The target is N-acetylglutamate synthase from Micromonosporaceae, or possibly one domain of it.

Target sequence: MPDISYHGRVFVPVVVAPAVQSTEETPRGRFSQQGDLVRGEYSGGWLRGGSMVGVCDRDGTVEGVYCLAFGNGDMVAGRCRYEPTVLADGRLRIAEHWERFDGSAGVSYIEEVTDDAGATAPSRRGEEH

Starting minibinder: VYRRIDDEDRRILEEIVGPEPFEVREFDGEEDILMLVVKMRDDDGRLVVVGNIYFYRSALRDPASREEIRREVRESLREWRRWRRRR

Predicted complex (target, then binder):
Amino acid sequence: MPDISYHGRVFVPVVVAPAVQSTEETPRGRFSQQGDLVRGEYSGGWLRGGSMVGVCDRDGTVEGVYCLAFGNGDMVAGRCRYEPTVLADGRLRIAEHWERFDGSAGVSYIEEVTDDAGATAPSRRGEEH
Amino acid sequence: VYRRIDDEDRRILEEIVGPEPFEVREFDGEEDILMLVVKMRDDDGRLVVVGNIYFYRSALRDPASREEIRREVRESLREWRRWRRRR
Repeated sequence: MPDISYHGRVFVPVVVAPAVQSTEETPRGRFSQQGDLVRGEYSGGWLRGGSMVGVCDRDGTVEGVYCLAFGNGDMVAGRCRYEPTVLADGRLRIAEHWERFDGSAGVSYIEEVTDDAGATAPSRRGEEH
Repeated sequence: VYRRIDDEDRRILEEIVGPEPFEVREFDGEEDILMLVVKMRDDDGRLVVVGNIYFYRSALRDPASREEIRREVRESLREWRRWRRRR
């Protein structure tokens, strides 16, 4: 039985930013899980859409396949492996190892968000006394 | 809208990536977010993509962010070598 469930989690791409940076729209991946079957749906930002399906092992590693349609009309598909890290607050950060069917391969990172985008981020600046 | 990186941005990225070839790409509708596409030559001399690192343009002027990009580049290269060996 895996300690990690992807069910109900939402991820965004990891984007390197300085401490003060206004947010911009990025894709969001919304995941569901039934048993060891993991499904993800992607939309927003630079993506028109996308999906993944994979099988999760006991460590939370997912082996799967994905497809993406980009806003510029490009489409890609391939195999993927998700390797999760549990952050101190319980959110997941995922190393996405992807290999497109054309043979190209790489690593990208996505990280879980816990709330609707933009709804909570700017209000915390007033926390100083 | 297509925008080119300036000469200083390119110099910073060249320092971060080192000898490995790279491209920088923009996204439709995303003026401030760029993608660093890191490449390597395979055994046949063909360039292959090994990682995509997303970053805000402003990150190139922030030393801590530059170090984070450098770390992400190293990790992508390491993970690609590990993944390739399993093929």

Nothing here was measured: all structures and effects on binding are computed predictions.

## Step 1: V50Y, S58Q, R87N

Binder Val50, in the third strand, forms backbone hydrogen bonds with the target's Ala105 and Val107. Ser58, in the second helix, rests on target Pro18 and hydrogen-bonds to Gln21, while the terminal Arg87 has no lasting partner.

There is reason to expect that these swaps weaken binding, so the starting design remains the current lead. Tyr50 only grazes the target, Gln58 and Asn87 hold no contact, and the binder shifts, losing several contacts with target Val16 and Pro18. A bulky ring may disturb the strand pairing, though the loss at position 58 could also matter.

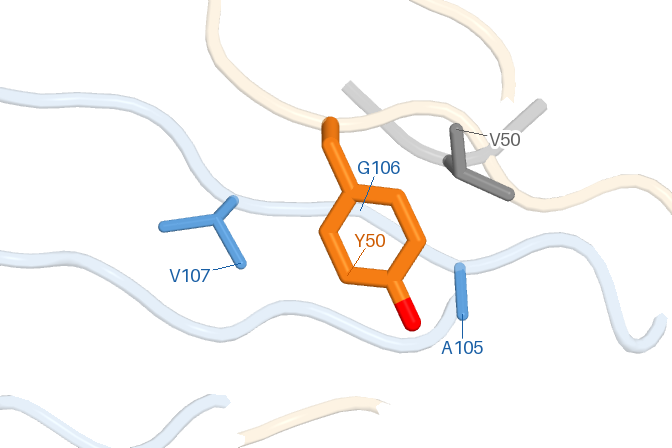
V50Y beside target Ala105, Gly106 and Val107, with the old side chain in gray, the new one in orange and target residues in blue. Throughout, dashed lines are the polar contacts of just the one model drawn; the text goes by what most predictions agree on, which may be fewer bonds.

## Step 2: N52E, E72L

Binder Asn52, in the third strand, brushes the target's Trp98, Val107 and Ser108. Glu72, in the third helix, forms a salt bridge with target Arg93.

The pair yields a predicted tighter binder, which becomes the current lead. Glu52 lies against target Trp98 and makes a backbone hydrogen bond with Val107, whereas Leu72 gives up the bridge and only skims Val16 and Tyr109. Firmer strand pairing plausibly outweighs the lost bridge, but neither swap is tested alone.

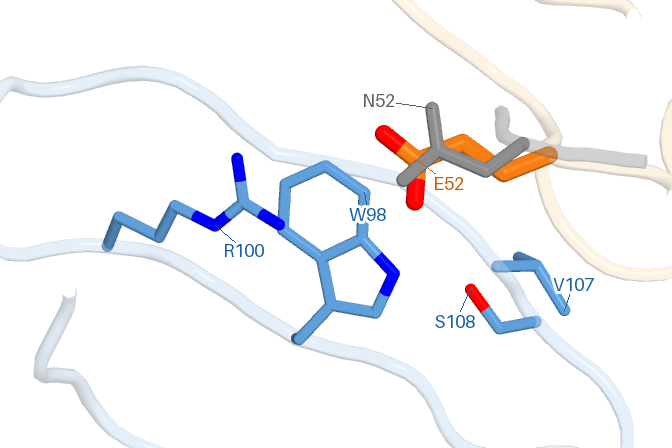
N52E with target Trp98, Arg100, Val107 and Ser108.

## Step 3: I33V, V50I, E75D

Binder Ile33, in the second strand, contacts the target's Val15 and Trp46. Val50 pairs with the backbone of target Val107, and the helical Glu75 leans on target Tyr109.

With these swaps, the binder may well bind just as before, according to the prediction, and they are not kept. Val33 retains only Trp46, Ile50 pairs with target Ala105 instead, and Asp75 scarcely reaches Tyr109. These small changes in length seem tolerable.

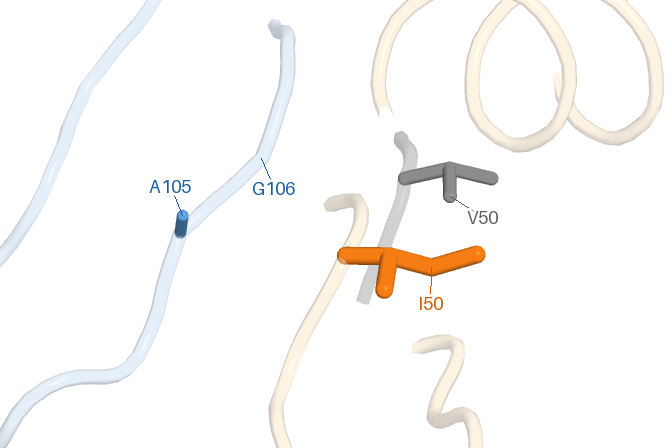
V50I with target Ala105 and Gly106.

## Step 4: E52R, L72P

Binder Glu52 holds the target's Trp98 and the Val107 backbone, while Leu72 lightly touches target Val16 and Tyr109.

There is reason to expect much weaker binding, and both swaps are dropped. No reliable binding pose emerges, so new contacts cannot be assigned. Proline lacks a backbone NH and probably disrupts the third helix, although the charge reversal at position 52 may contribute.

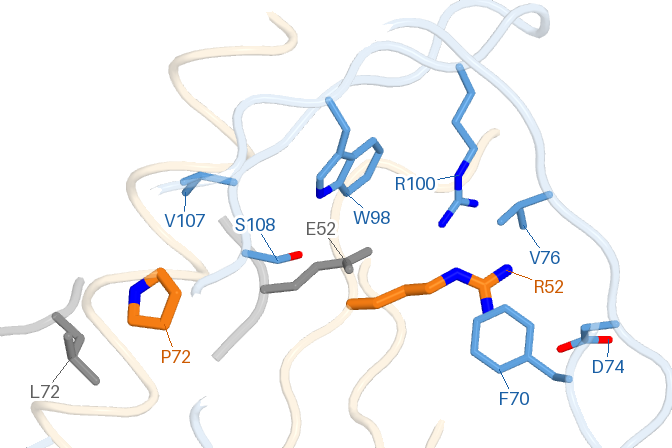
E52R and L72P with target residues including Trp98, Arg100, Val107 and Ser108.

## Step 5: Y56M, A59T, R87K

Binder Tyr56, in the third strand, covers the target's Val15, Ala17 and Gln21 and pairs with the Val16 backbone. Ala59, in the second helix, sits against Val16, and Arg87 now forms a salt bridge with target Glu99.

This set yields a looser binder in the prediction and is set aside. Met56 keeps the pairing but packs only against Ala17, and Lys87 loses the bridge. Thr59 adds a hydrogen bond to the Val16 backbone, apparently too little to offset those losses.

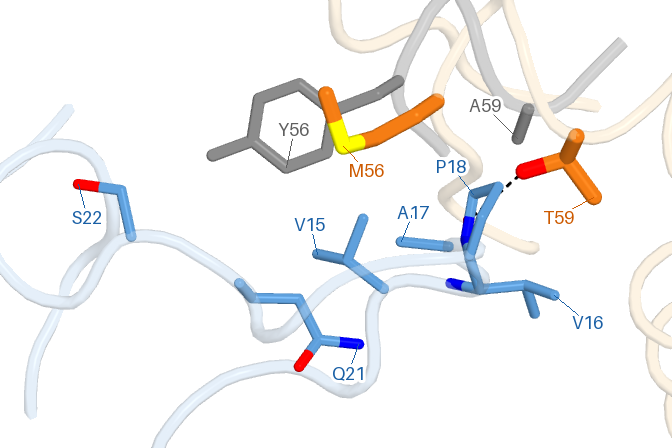
Y56M and A59T with target Val15, Val16, Ala17, Pro18, Gln21 and Ser22.

## Step 6: S65F, I69V

In the binder's third helix, Ser65 hydrogen-bonds to the backbone of the target's Ala17, and Ile69 contacts target Val16.

With these swaps, the binder is predicted to bind far less avidly, so the current lead stands. Both new residues touch Val16, but the hydrogen bond disappears and binder Tyr56 leaves target Gln21 for Pro18. Replacing a small hydroxyl group with a large ring likely unsettles the fit around this target loop.

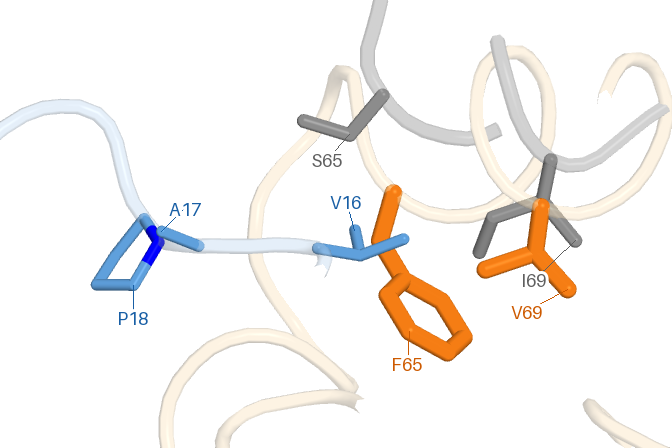
S65F and I69V with target Val16, Ala17 and Pro18.

## Step 7: V49L, A59I

Binder Val49, in the third strand, rests against the target's Trp98, and Ala59 against target Val16.

Weaker binding is expected from this pair, which is not retained. Leu49 keeps Trp98 and adds a backbone bond with target Ala105, while Ile59 spreads across Val16, Ala17 and Pro18. However, binder Asp62 loses Pro18 and Ser65 loses its bond to Ala17, suggesting that isoleucine crowds its neighbors off the loop.

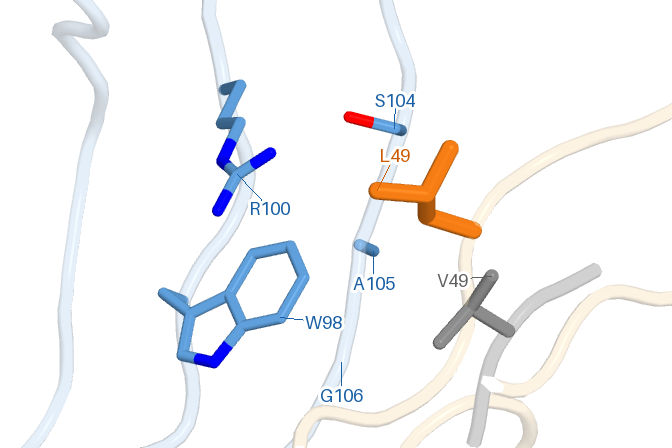
V49L with target Trp98, Arg100, Ser104, Ala105 and Gly106.

## Step 8: V49I, F55W

Both positions lie in the binder's third strand, where Val49 contacts the target's Trp98 and Phe55 grazes target Val15 and Val16.

The pair yields a looser modelled binder, leaving the current lead unchanged. Ile49 exchanges Trp98 packing for a backbone bond with target Ala105, and Trp55 settles against Val16. Position 49 may have little room for anything larger than valine, though the tryptophan could share responsibility.

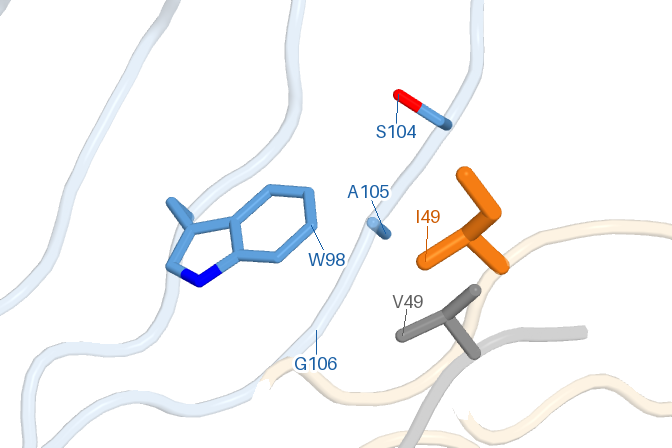
V49I with target Trp98, Ser104, Ala105 and Gly106.

## Step 9: I69V, S76M, R86F

Along the binder's third helix, Ile69 contacts the target's Val16, Ser76 lightly touches target Tyr109, and Arg86 lies near the like-charged target Arg81.

With these swaps, predicted binding stays about as before, and none is adopted. Val69 keeps its contact, and Met76 packs against Tyr109 with a backbone hydrogen bond. Phe86 removes the repulsion without finding a partner, and binder Arg87 loses its bridge to target Glu99, so gains and losses may cancel. The tolerance of Val69 here points to S65F as the likelier problem in step 6.

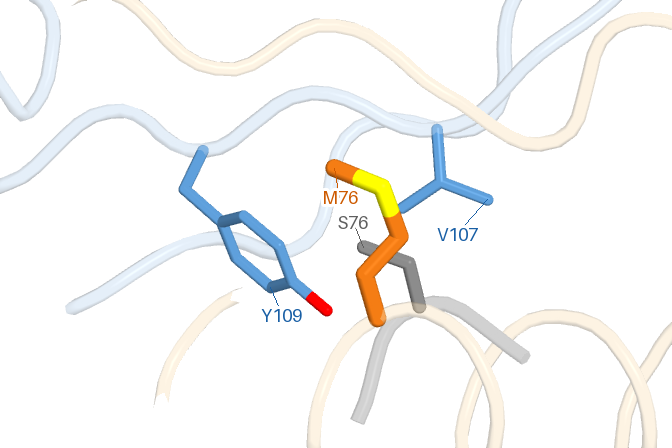
S76M with target Val107 and Tyr109.

## Step 10: S58E, R71E

Binder Ser58 rests on the target's Pro18, and Arg71, in the third helix, sits near the similarly charged target Arg93.

There is reason to expect that the swaps weaken binding, and they are discarded. Glu71 ends the repulsion but forms no lasting bridge, while Glu58 only brushes target Pro18 and Gln21. As with glutamine in step 1, a longer side chain at position 58 seems to fit Pro18 poorly.

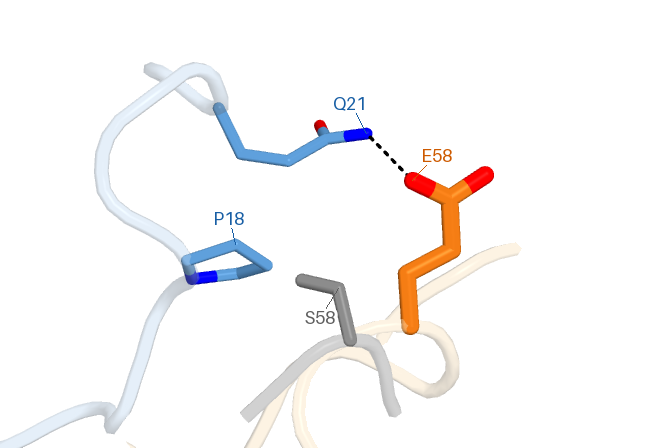
S58E with target Pro18 and Gln21.

## Step 11: E30M, E75K

Binder Glu30, in a loop, lies near the target's equally negative Glu25, and Glu75 leans on target Tyr109.

The pair yields a binder predicted to match the current lead, which stays in place. Met30 packs against target Glu25 and Trp46, but binder Ile33 loses Trp46, perhaps offsetting the gain. Lys75 still contacts Tyr109, suggesting that this packing relies on chain length more than charge.

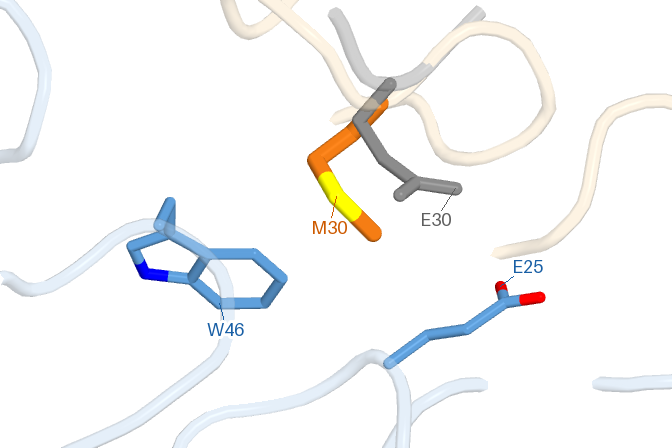
E30M with target Glu25 and Trp46.

## Step 12: V49T, E52I

Binder Val49 and Glu52 both contact the target's Trp98, and Glu52 also pairs with the backbone of target Val107.

With these swaps, the modelled binder may well bind as avidly as before, and they are not carried forward. Thr49 and Ile52 preserve all these contacts, and binder Glu68 gains a salt bridge with target Arg93. Threonine is about the size of valine, and position 52 appears not to require a negative charge.

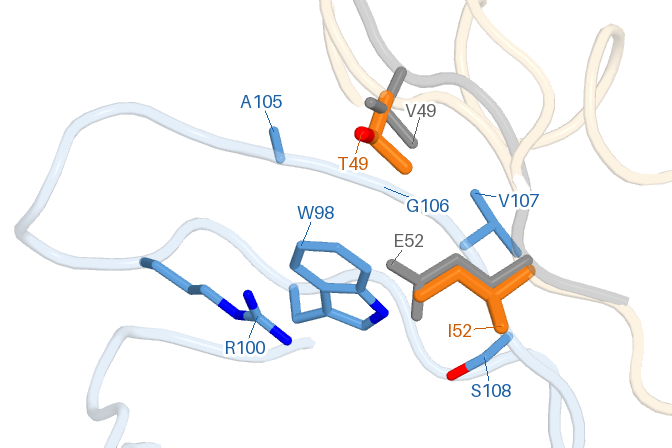
E52I and V49T with target Trp98, Arg100 and Ala105 through Ser108.

## Step 13: F27V, E79L

Binder Phe27, in a loop, has no persistent contact in the current lead. Glu79, in the third helix, lies against the target's His97.

There is reason to expect stronger binding, and this design becomes the current lead. Val27 and binder Glu30 now contact target Trp46, though Ile33 loses it, and Leu79 keeps His97. Binder Asp28 reaches target Asn72, and Glu68 bridges to target Arg93 as Arg87 releases target Glu99. Valine may let the loop settle closer, while leucine removes a negative charge near target Glu83; their contributions cannot be separated.

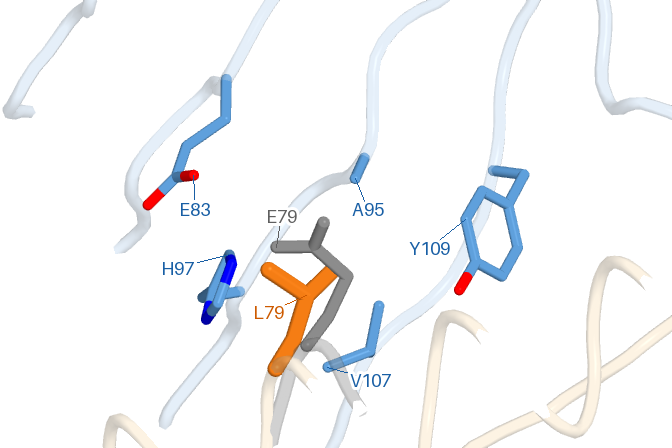
E79L with target Glu83, Ala95, His97, Val107 and Tyr109.

## Step 14: D28Q, A59I

Binder Asp28, in a loop, contacts the target's Asn72, and Ala59 sits against target Val16.

This pair yields a much looser binder in the prediction and is dropped. Gln28 only skims target Phe70, Asn72 and Asp74. Ile59 again spans Val16 to Pro18, while binder Ser58 and Asp62 lose Pro18 and Ser65 loses its bond to Ala17. The echo of step 7 strengthens the case for crowding at position 59.

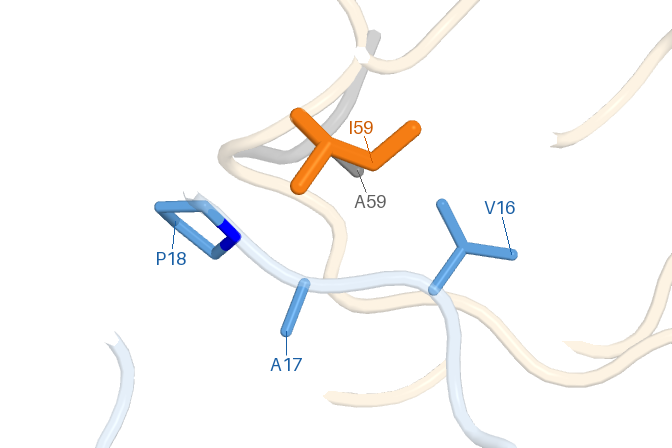
A59I with target Val16, Ala17 and Pro18, with the old binder superimposed on the new pose.

## Step 15: I33T, Y54L

Binder Ile33 contacts the target's Val15. Tyr54, in the third strand, packs against target Val15 and Trp46 and pairs with the Val16 backbone.

With these swaps, the binder is expected to bind much as before, and the current lead is kept. Thr33 hardly reaches Val15, but Leu54 reproduces the tyrosine's contacts, so a nonaromatic hydrophobic side chain seems sufficient there. Binder Arg87 regains target Glu99, while Asp28 loses target Asn72.

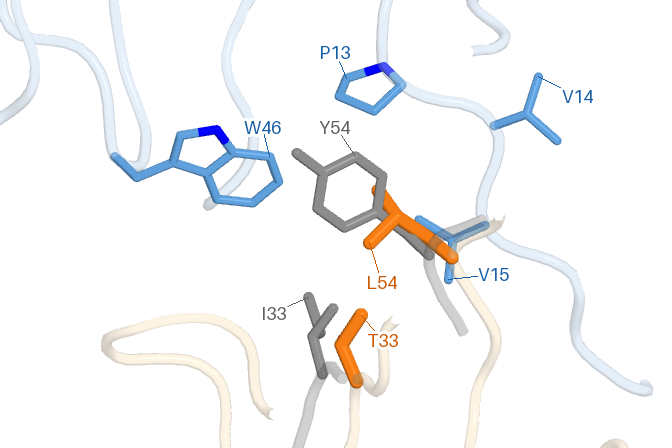
Y54L and I33T with target Pro13, Val14, Val15 and Trp46.

## Step 16: E30R, M40A, V50S

Binder Glu30 touches the target's Trp46 but lies near the like-charged Glu25. Met40, in the second strand, has no lasting target contact, and Val50 pairs with the backbone of target Val107.

There is reason to expect that these swaps strengthen binding, and all three are kept. Arg30 retains Trp46 and hydrogen-bonds to the Glu25 backbone, Ser50 preserves the pairing, and Ala40 stays off the interface. Binder Glu75 gains a hydrogen bond to target Tyr109 as Ser76 loses one, and Ser76 now packs against Val107 and Tyr109. Replacing repulsion with a hydrogen bond plausibly helps, although no swap is isolated.

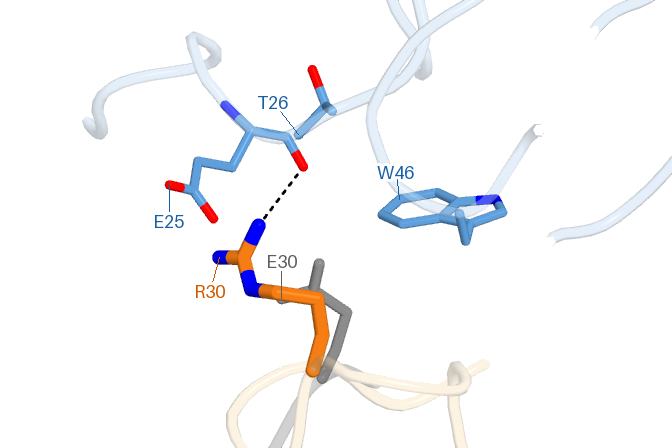
E30R with target Glu25, Thr26 and Trp46.

## Final design

The best design comes from step 16 and carries F27V, E30R, M40A, V50S, N52E, E72L and E79L. Its interface is confidently modelled, and its predicted binding is far better than that of the starting design.

Final sequence: VYRRIDDEDRRILEEIVGPEPFEVREVDGREDILMLVVKARDDDGRLVVSGEIYFYRSALRDPASREEIRRLVRESLRLWRRWRRRR

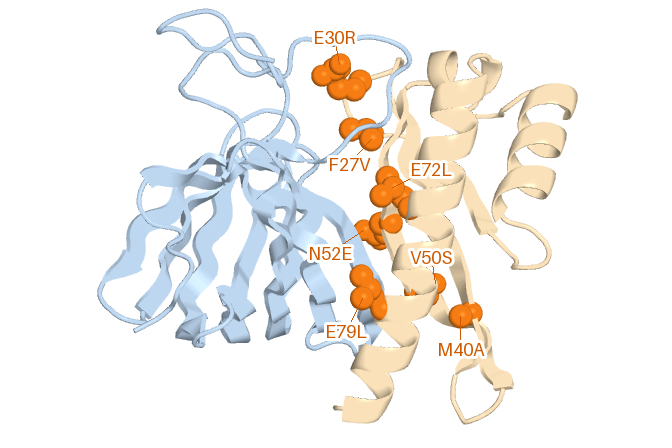
The final complex, with the target in pale blue, the binder in pale orange and side chains that differ from the start as orange spheres.

The predictions favor a binder whose third strand pairs with two stretches of target backbone: positions 50 and 52 with Val107, and 54 and 56 with Val16. Along this strand they favor a valine-sized residue at 49 and glutamate or isoleucine at 52 against target Trp98, a compact residue at 50, tyrosine or leucine at 54, and tyrosine at 56.

Around the target's Val16 to Pro18 loop, small binder residues fare best: Ser58, Ala59 and the hydrogen-bonding Ser65. Binder Val27 and Arg30 suit the surface around target Trp46 and Glu25. The third helix contributes Leu72, Glu75 and Ser76 against target Tyr109, Trp83 against His97, and an Arg82 salt bridge to Glu83.

The predictions disfavor larger residues at binder positions 49, 58, 59 and 65, tyrosine at 50, and helical Pro72 combined with Arg52. Because every swap is made alongside others, these preferences remain inferences.